# Fitting a minibinder to a Brachyspira DUF4304 protein

A tryptophan projects from a helix of the target, a DUF4304 domain-containing protein from Brachyspira, and the starting 68-residue minibinder gathers side chains around its ring. All structures here are computed, and every statement about binding rests on a predicted score for the interface, not on an experiment.

Target sequence: MKLIEVKNNILLVLDKFAKENQFKIVKKDFAIKKNTKEYICAFDFTYNYWQDEIHLFPFATIKINQIHNICKINGYDLNYTAFINLLFLEKYAKNKYDEDTRWKMQYNQKDRFKIFSLNDIDKAIDKTLNLIYKYRLNYIEKYSNIKSIDNLYNKNPFDYNPNCSGLNTHCIIGLISAKLSKNENYDKLEKIYSKIVEDNDFNDIDKVAFDKIKKYLKN

Starting binder: SSAGEAKARLQAIDTMFMIIYRNPDLSEHFYQKMTEEQARELFDKFFEASRRGRGDLATLRRLAAEFE

A model of the two together, with the target as the first chain:
Amino acid sequence: MKLIEVKNNILLVLDKFAKENQFKIVKKDFAIKKNTKEYICAFDFTYNYWQDEIHLFPFATIKINQIHNICKINGYDLNYTAFINLLFLEKYAKNKYDEDTRWKMQYNQKDRFKIFSLNDIDKAIDKTLNLIYKYRLNYIEKYSNIKSIDNLYNKNPFDYNPNCSGLNTHCIIGLISAKLSKNENYDKLEKIYSKIVEDNDFNDIDKVAFDKIKKYLKN
Amino acid sequence: SSAGEAKARLQAIDTMFMIIYRNPDLSEHFYQKMTEEQARELFDKFFEASRRGRGDLATLRRLAAEFE
Repeated sequence: MKLIEVKNNILLVLDKFAKENQFKIVKKDFAIKKNTKEYICAFDFTYNYWQDEIHLFPFATIKINQIHNICKINGYDLNYTAFINLLFLEKYAKNKYDEDTRWKMQYNQKDRFKIFSLNDIDKAIDKTLNLIYKYRLNYIEKYSNIKSIDNLYNKNPFDYNPNCSGLNTHCIIGLISAKLSKNENYDKLEKIYSKIVEDNDFNDIDKVAFDKIKKYLKN
Repeated sequence: SSAGEAKARLQAIDTMFMIIYRNPDLSEHFYQKMTEEQARELFDKFFEASRRGRGDLATLRRLAAEFE
């Protein structure tokens, strides 16, 4: 099947959910998006080609406008405030996988749909809808605000966080969300994240951006 | 390895594959141009970079290019 046909069929079937939940179809982004004054949230897909197969990866993503604006002003290109693979989300709730099991889950590509025929698209849609209905409240609505992002990153600032792309992102979002939510532990968190940045030899771009953000937030 | 390092390695695995899955050119290289042994070697290098705050797309592209 051609990618454009896959995209069109998936987005067409998601149309009812989108209308019922105030999402808009954004074909160019292969997504349904909900845009408010405060945030952009989305259910979107990425894809790979392998021979005659299309492999789809379903995501939930969140951008908190105020956090991304502070990053942009200070020279940091933040992609998402939070994001997660929907297929992985079920397995993350268990939080008991060792490293070898986690590697095998990811490397064997079990967190994706393999599309060869229209029947495979229908199966991918059914599973995606089930995940979307289950996790709309538990992810999108839960985390599309600064207070919840603060709790997400700053309740346990040293802990593994599957919602961000790495330690640099965790430190930056953690600091900004703590300030914007008026977290009573902001001064402690600032020192924690500053020490993490120092101890882990961040690249120059990320270190400069973190220091600019820290200074900006002290105003 | 300590408990803190074990958590960091789990995060690095998820981060690396998230980057791979969101970048089709990198995913094609990773799965079609590398063995699983090379992929685990790439991960070890990416983990060390991630511990230094360099767990990003640009770093992973640079490291993956060493495996041709």

That tryptophan is target W103, which shares its helix with E99, R102, Q106 and Y107. Nearby target strands supply T46, F57 and N85, and a loop supplies D159 and Y160. The binder approaches mainly with its first three helices. Each mutant is made from the best design so far and compared with it.

## Y21D and F43W

The mutant carrying Y21D and F43W is predicted to bind more tightly, and both mutations are kept. In binder helix 1, D21 retains the tyrosine's contact with target F57 and its backbone hydrogen bond to T46, while hydrogen bonding to N85 as well as Q106. In helix 3, W43 still meets target W103 and adds a hydrogen bond to E99, which phenylalanine, lacking a ring NH, cannot offer. Either mutation could account for the gain.

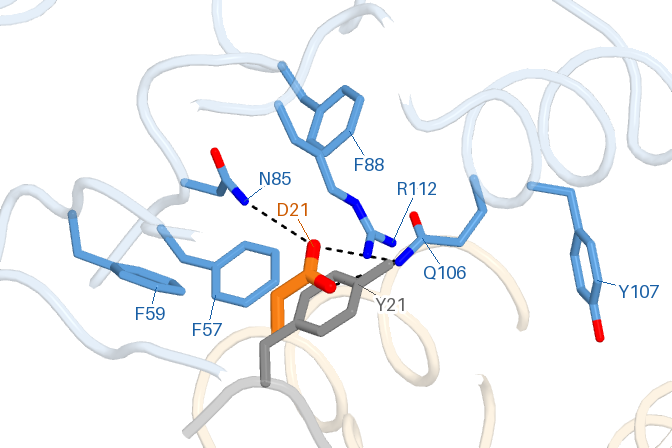
Y21D near target F57, N85 and Q106, with the old side chain gray, the new one orange and target residues blue. These views use one predicted model apiece and draw its polar contacts as dashes; the text follows the consensus of the predictions, so the two can differ.

## I13L and F30R

Combining I13L with F30R gives a large predicted loss, so neither is adopted. Binder L13 preserves the isoleucine's contacts with target R102 and W103 and also reaches E99. In helix 2, however, F30 lies against target W103 and Y107, whereas R30 finds no lasting partner. Losing that aromatic packing is the likelier cause.

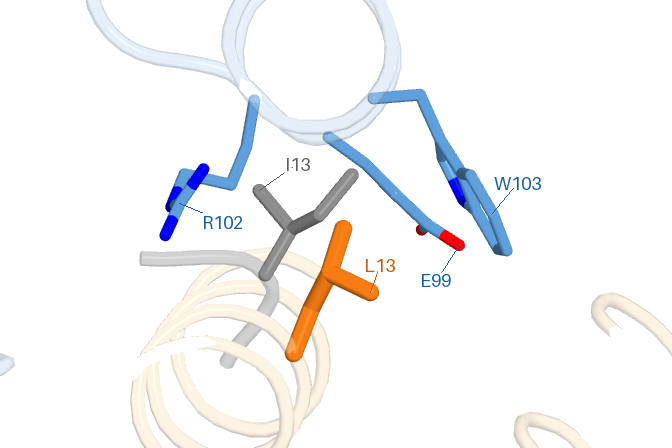
I13L beside target E99, R102 and W103.

## S27D and Y31W

S27D with Y31W is inferior by the score and is set aside. Binder D27 gains a hydrogen bond to target N48 and a salt bridge to R112. The larger W31 touches target W50, Y107, Q109 and R112, but gives up the tyrosine's hydrogen bonds to Q106 and R112. Those bonds may be worth more than the added surface.

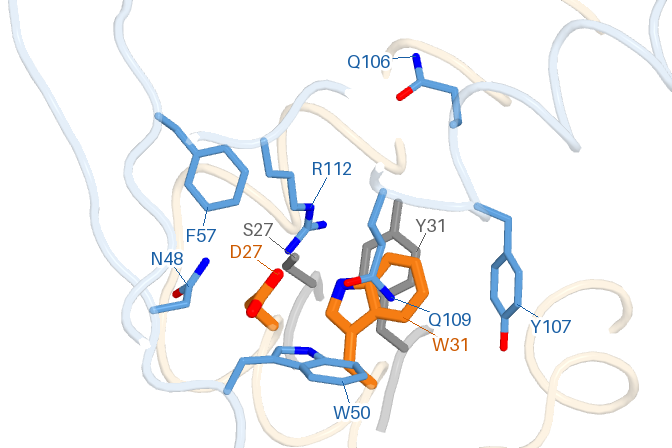
Y31W and S27D among target N48, W50, Q106, Y107 and R112.

## I13L and D21E

Together, I13L and D21E are predicted to stabilize the complex, making this the best design so far. Binder E21 keeps the hydrogen bonds to target N85 and Q106, and its extra methylene brings F59 within reach. L13 meets the same target R102 and W103 as isoleucine does, while binder R40 gains a salt bridge to target D100. The credit cannot be divided, but leucine's presence here strengthens the suspicion against F30R.

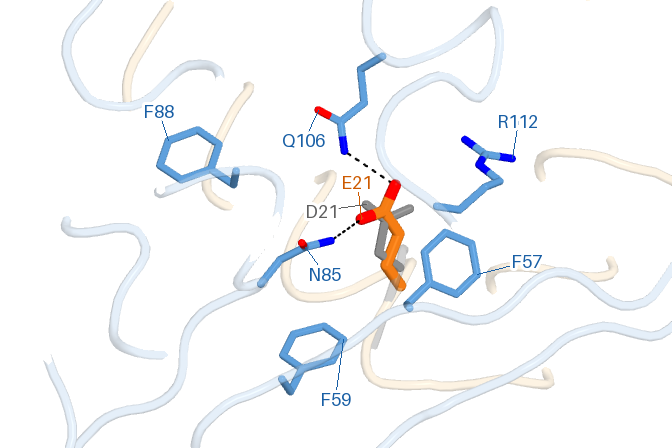
D21E beside target F57, F59, N85 and Q106.

## D14E and M16P

D14E plus M16P is predicted to be severely damaging and is dropped. The mutant cannot be placed reliably on the target, so its contacts are unknown. Beforehand, binder D14 forms a salt bridge with target R102 and rests against F88, while M16 only grazes W103. Proline lacks the backbone NH that a helix needs and may disrupt helix 1, obscuring any effect of the glutamate.

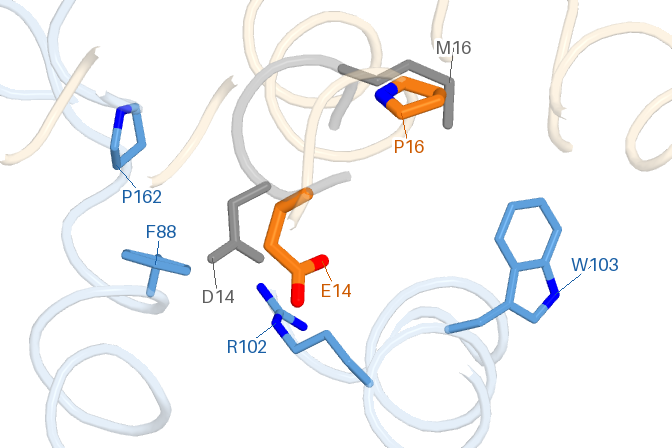
D14E and M16P, laid onto the earlier design's pose, near target F88, R102 and W103.

## E36R and G55L

With E36R and G55L, the binder is predicted to bind more weakly, and the pair is discarded. E36, in binder helix 3, hydrogen bonds to target W103 and, through the backbone, to Y107; R36 merely touches Y107. In the binder's loop, L55 trades glycine's backbone hydrogen bond to target Y160 for a packing contact. Glycine may permit a backbone shape that leucine resists, though either mutation could be responsible.

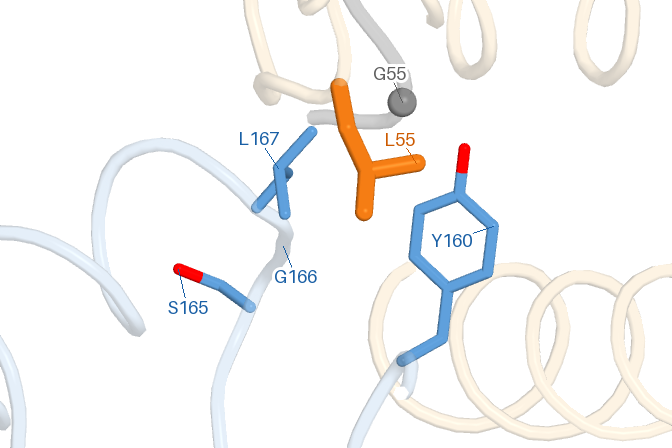
G55L beside target Y160, S165, G166 and L167.

## D56N and L57T

D56N and L57T are predicted to be tolerated, with essentially no change, and are not carried forward. Before and after, binder position 56 only brushes target S165 and N168, and position 57, in helix 4, only brushes S165. Such peripheral side chains probably contribute little.

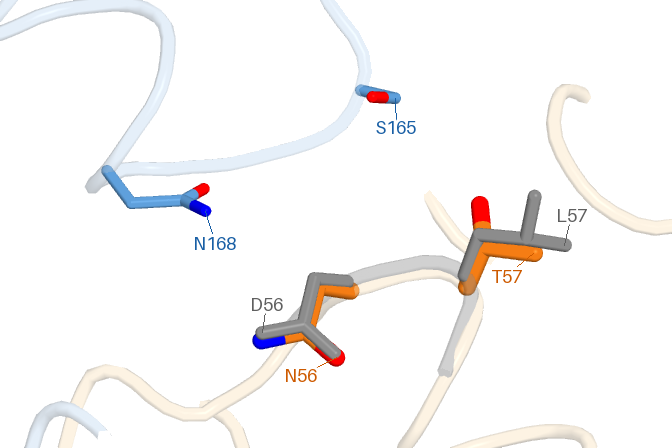
D56N and L57T near target S165 and N168.

## D14W and I19L

A predicted loss follows from D14W and I19L, leaving the best design so far unchanged. Binder W14 spreads across target I84, F88, Y92 and P162 but cannot form the salt bridge to R102. L19 meets target S165 just as isoleucine does. Added hydrophobic contact appears not to repay the missing charge pair.

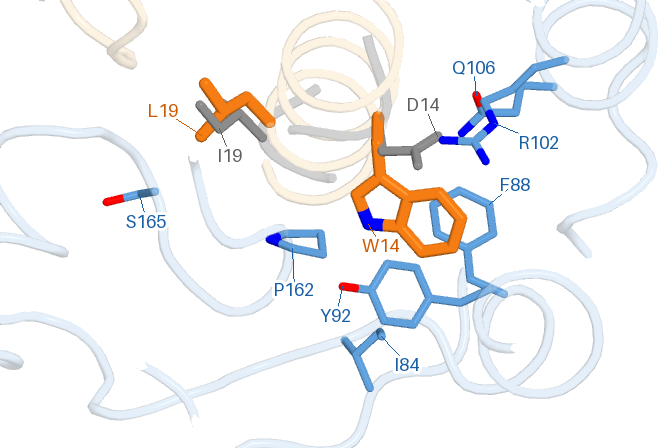
D14W and I19L with target I84, F88, Y92, R102, P162 and S165.

## D14T and E36M

The D14T and E36M mutant is predicted to destabilize the complex and is not retained. Binder T14 stays against target F88, but a neutral hydrogen bond to R102 replaces the salt bridge. M36 lies against target W103 and Y107 without the glutamate's hydrogen bonds. Both mutations remove a carboxylate that has a partner, so either may be costly.

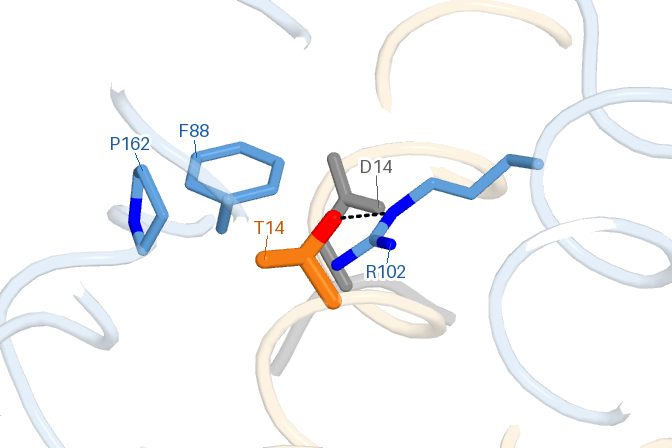
D14T beside target F88, R102 and P162.

## Q11M and E21D

Q11M with E21D is superior by the score and becomes the best design so far. In binder helix 1, M11 still touches target D159 but loses glutamine's hydrogen bond to it and the contact with Y160. D21 lets go of target F59 while keeping its bonds to N85 and Q106. Binder Y31 gains a hydrogen bond to target Q106, but the contacts do not readily explain the improvement. Both acids at position 21 have now appeared in improved designs.

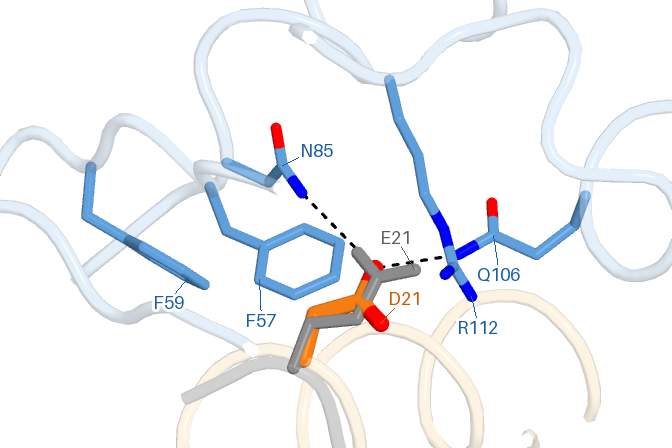
E21D beside target F57, F59, N85 and Q106.

## D21S and F30W

D21S and F30W yield a mutant predicted to bind far more weakly, and both are rejected. Binder S21 still touches target F57, but the hydrogen bonds to T46, N85 and Q106 disappear. W30 retains phenylalanine's partners, target W103 and Y107. The contacts point to serine being too short to replace the acid, although the bulkier ring at position 30 may also matter.

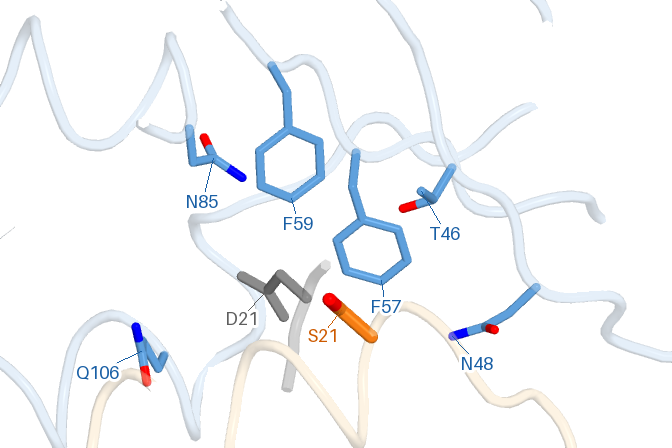
D21S among target T46, F57, N85 and Q106.

## D21F and Y31H

By the score, D21F with Y31H is far inferior, so it goes no further. Binder F21 contacts target F57 but, like serine, loses the bonds to T46, N85 and Q106. The smaller H31 touches target Y107 and Q109, abandoning W50 and the hydrogen bonds to Q106 and R112. Both positions lose their link to target Q106, suggesting that ring contacts alone are insufficient here.

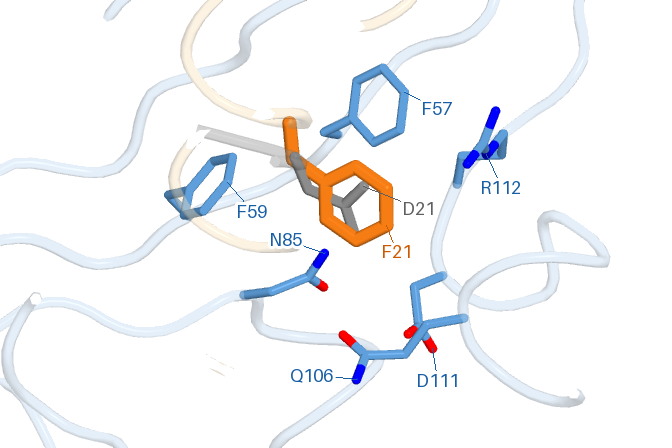
D21F near target F57, F59, N85 and Q106.

## W43F and R54G

Introducing W43F and R54G brings a large predicted loss, and neither is kept. Binder F43 still meets target W103 but no longer touches or hydrogen bonds to E99. In the binder's loop, R54 lies against target D201 and bonds to its backbone, whereas G54 makes no persistent contact. The result fits a role for the tryptophan without isolating it.

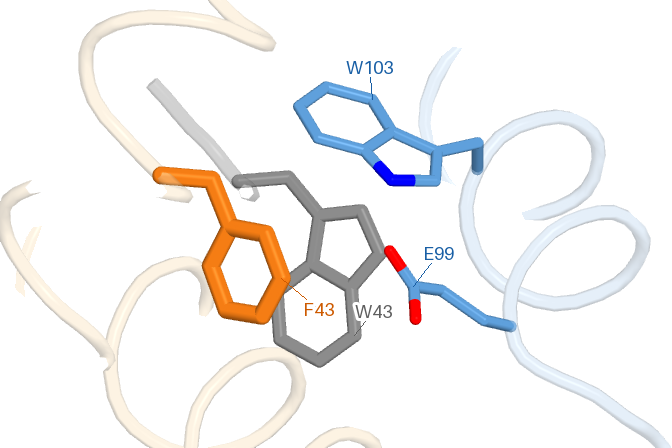
W43F beside target E99 and W103.

## E36Q and L57M

The pairing of E36Q and L57M is predicted to destabilize the complex greatly and is abandoned. Glutamine is nearly glutamate's shape, yet binder Q36 keeps only a contact with target Y107, losing the hydrogen bonds to it and W103. M57 remains marginal beside target S165, though binder G55 loses its bond to Y160. A charged acceptor at position 36 probably suits the tryptophan's NH better, but methionine may share the blame.

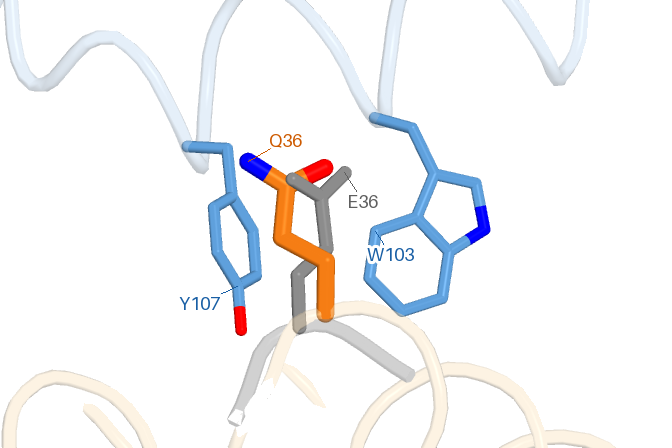
E36Q beside target W103 and Y107.

## Y31R and R40G

Y31R together with R40G is predicted to be highly damaging and is discarded. No trustworthy bound arrangement emerges, so only the earlier contacts can guide us. Binder Y31 nestles against target W50 and Y107 and bonds to Q106 and R112, while R40 covers W103 and forms a salt bridge with D100. Arginine might repel target R112, and glycine both removes a side chain and tends to loosen a helix.

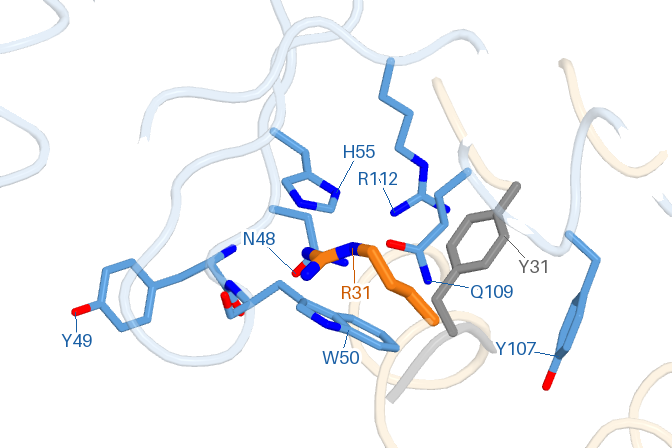
Y31R, laid onto the earlier design's pose, near target W50, Y107, Q109 and R112.

## D14S and F30L

The mutant with D14S and F30L is predicted to bind more weakly and is not adopted. Like threonine, binder S14 keeps target F88 but offers R102 only a neutral hydrogen bond. L30 loses target W103 and scarcely reaches Y107. A weaker polar interaction and poorer packing could both contribute.

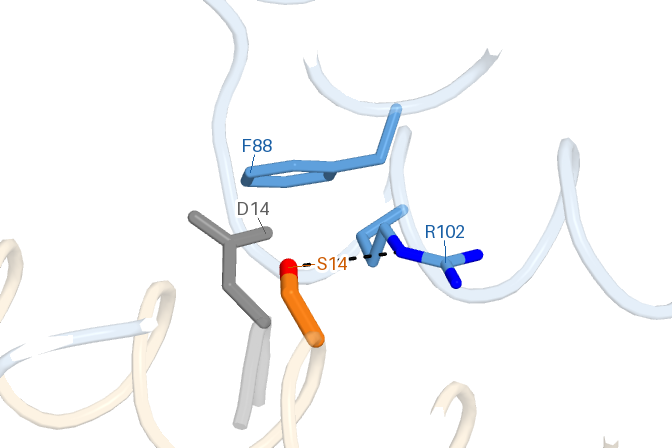
D14S beside target F88 and R102.

## The final design

The best design overall is the one produced by Q11M and E21D. Relative to the start it carries Q11M, I13L, Y21D and F43W, and it is predicted to bind far more tightly, with a confidently modelled interface.

Final binder: SSAGEAKARLMALDTMFMIIDRNPDLSEHFYQKMTEEQARELWDKFFEASRRGRGDLATLRRLAAEFE

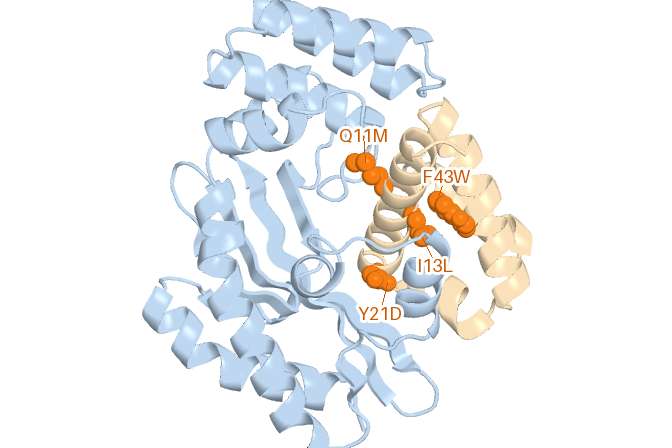
The whole final complex, with the target pale blue, the binder pale orange and the side chains that differ from the start as orange spheres.

## What this target wants from a binder

Because mutations come in pairs, these preferences are inferences. The predictions favor enclosing target W103 with binder L13, F17, F30, A39, R40 and W43, with the last two also bonding to target D100 and E99, respectively. They favor acids with specific partners: aspartate at binder position 14 for target R102, aspartate or glutamate at 21 for N85 and Q106, and glutamate at 36 for W103. Tyrosine suits binder position 31, combining ring packing with hydrogen bonds to target Q106 and R112.

Binder M18 and R22, never varied, meet target F83 and its surroundings, with R22 forming a salt bridge to D44. The favored designs also keep binder R54 and G55 against the target's loops, while positions 56 and 57 contribute little direct contact.

The predictions argue against trading the partnered acids for neutral or positive side chains, replacing binder F30 or Y31, and putting proline or glycine into the contacting helices. On this target, extra bulk does not appear to make up for a lost hydrogen bond or salt bridge at binder positions 14, 21 or 31.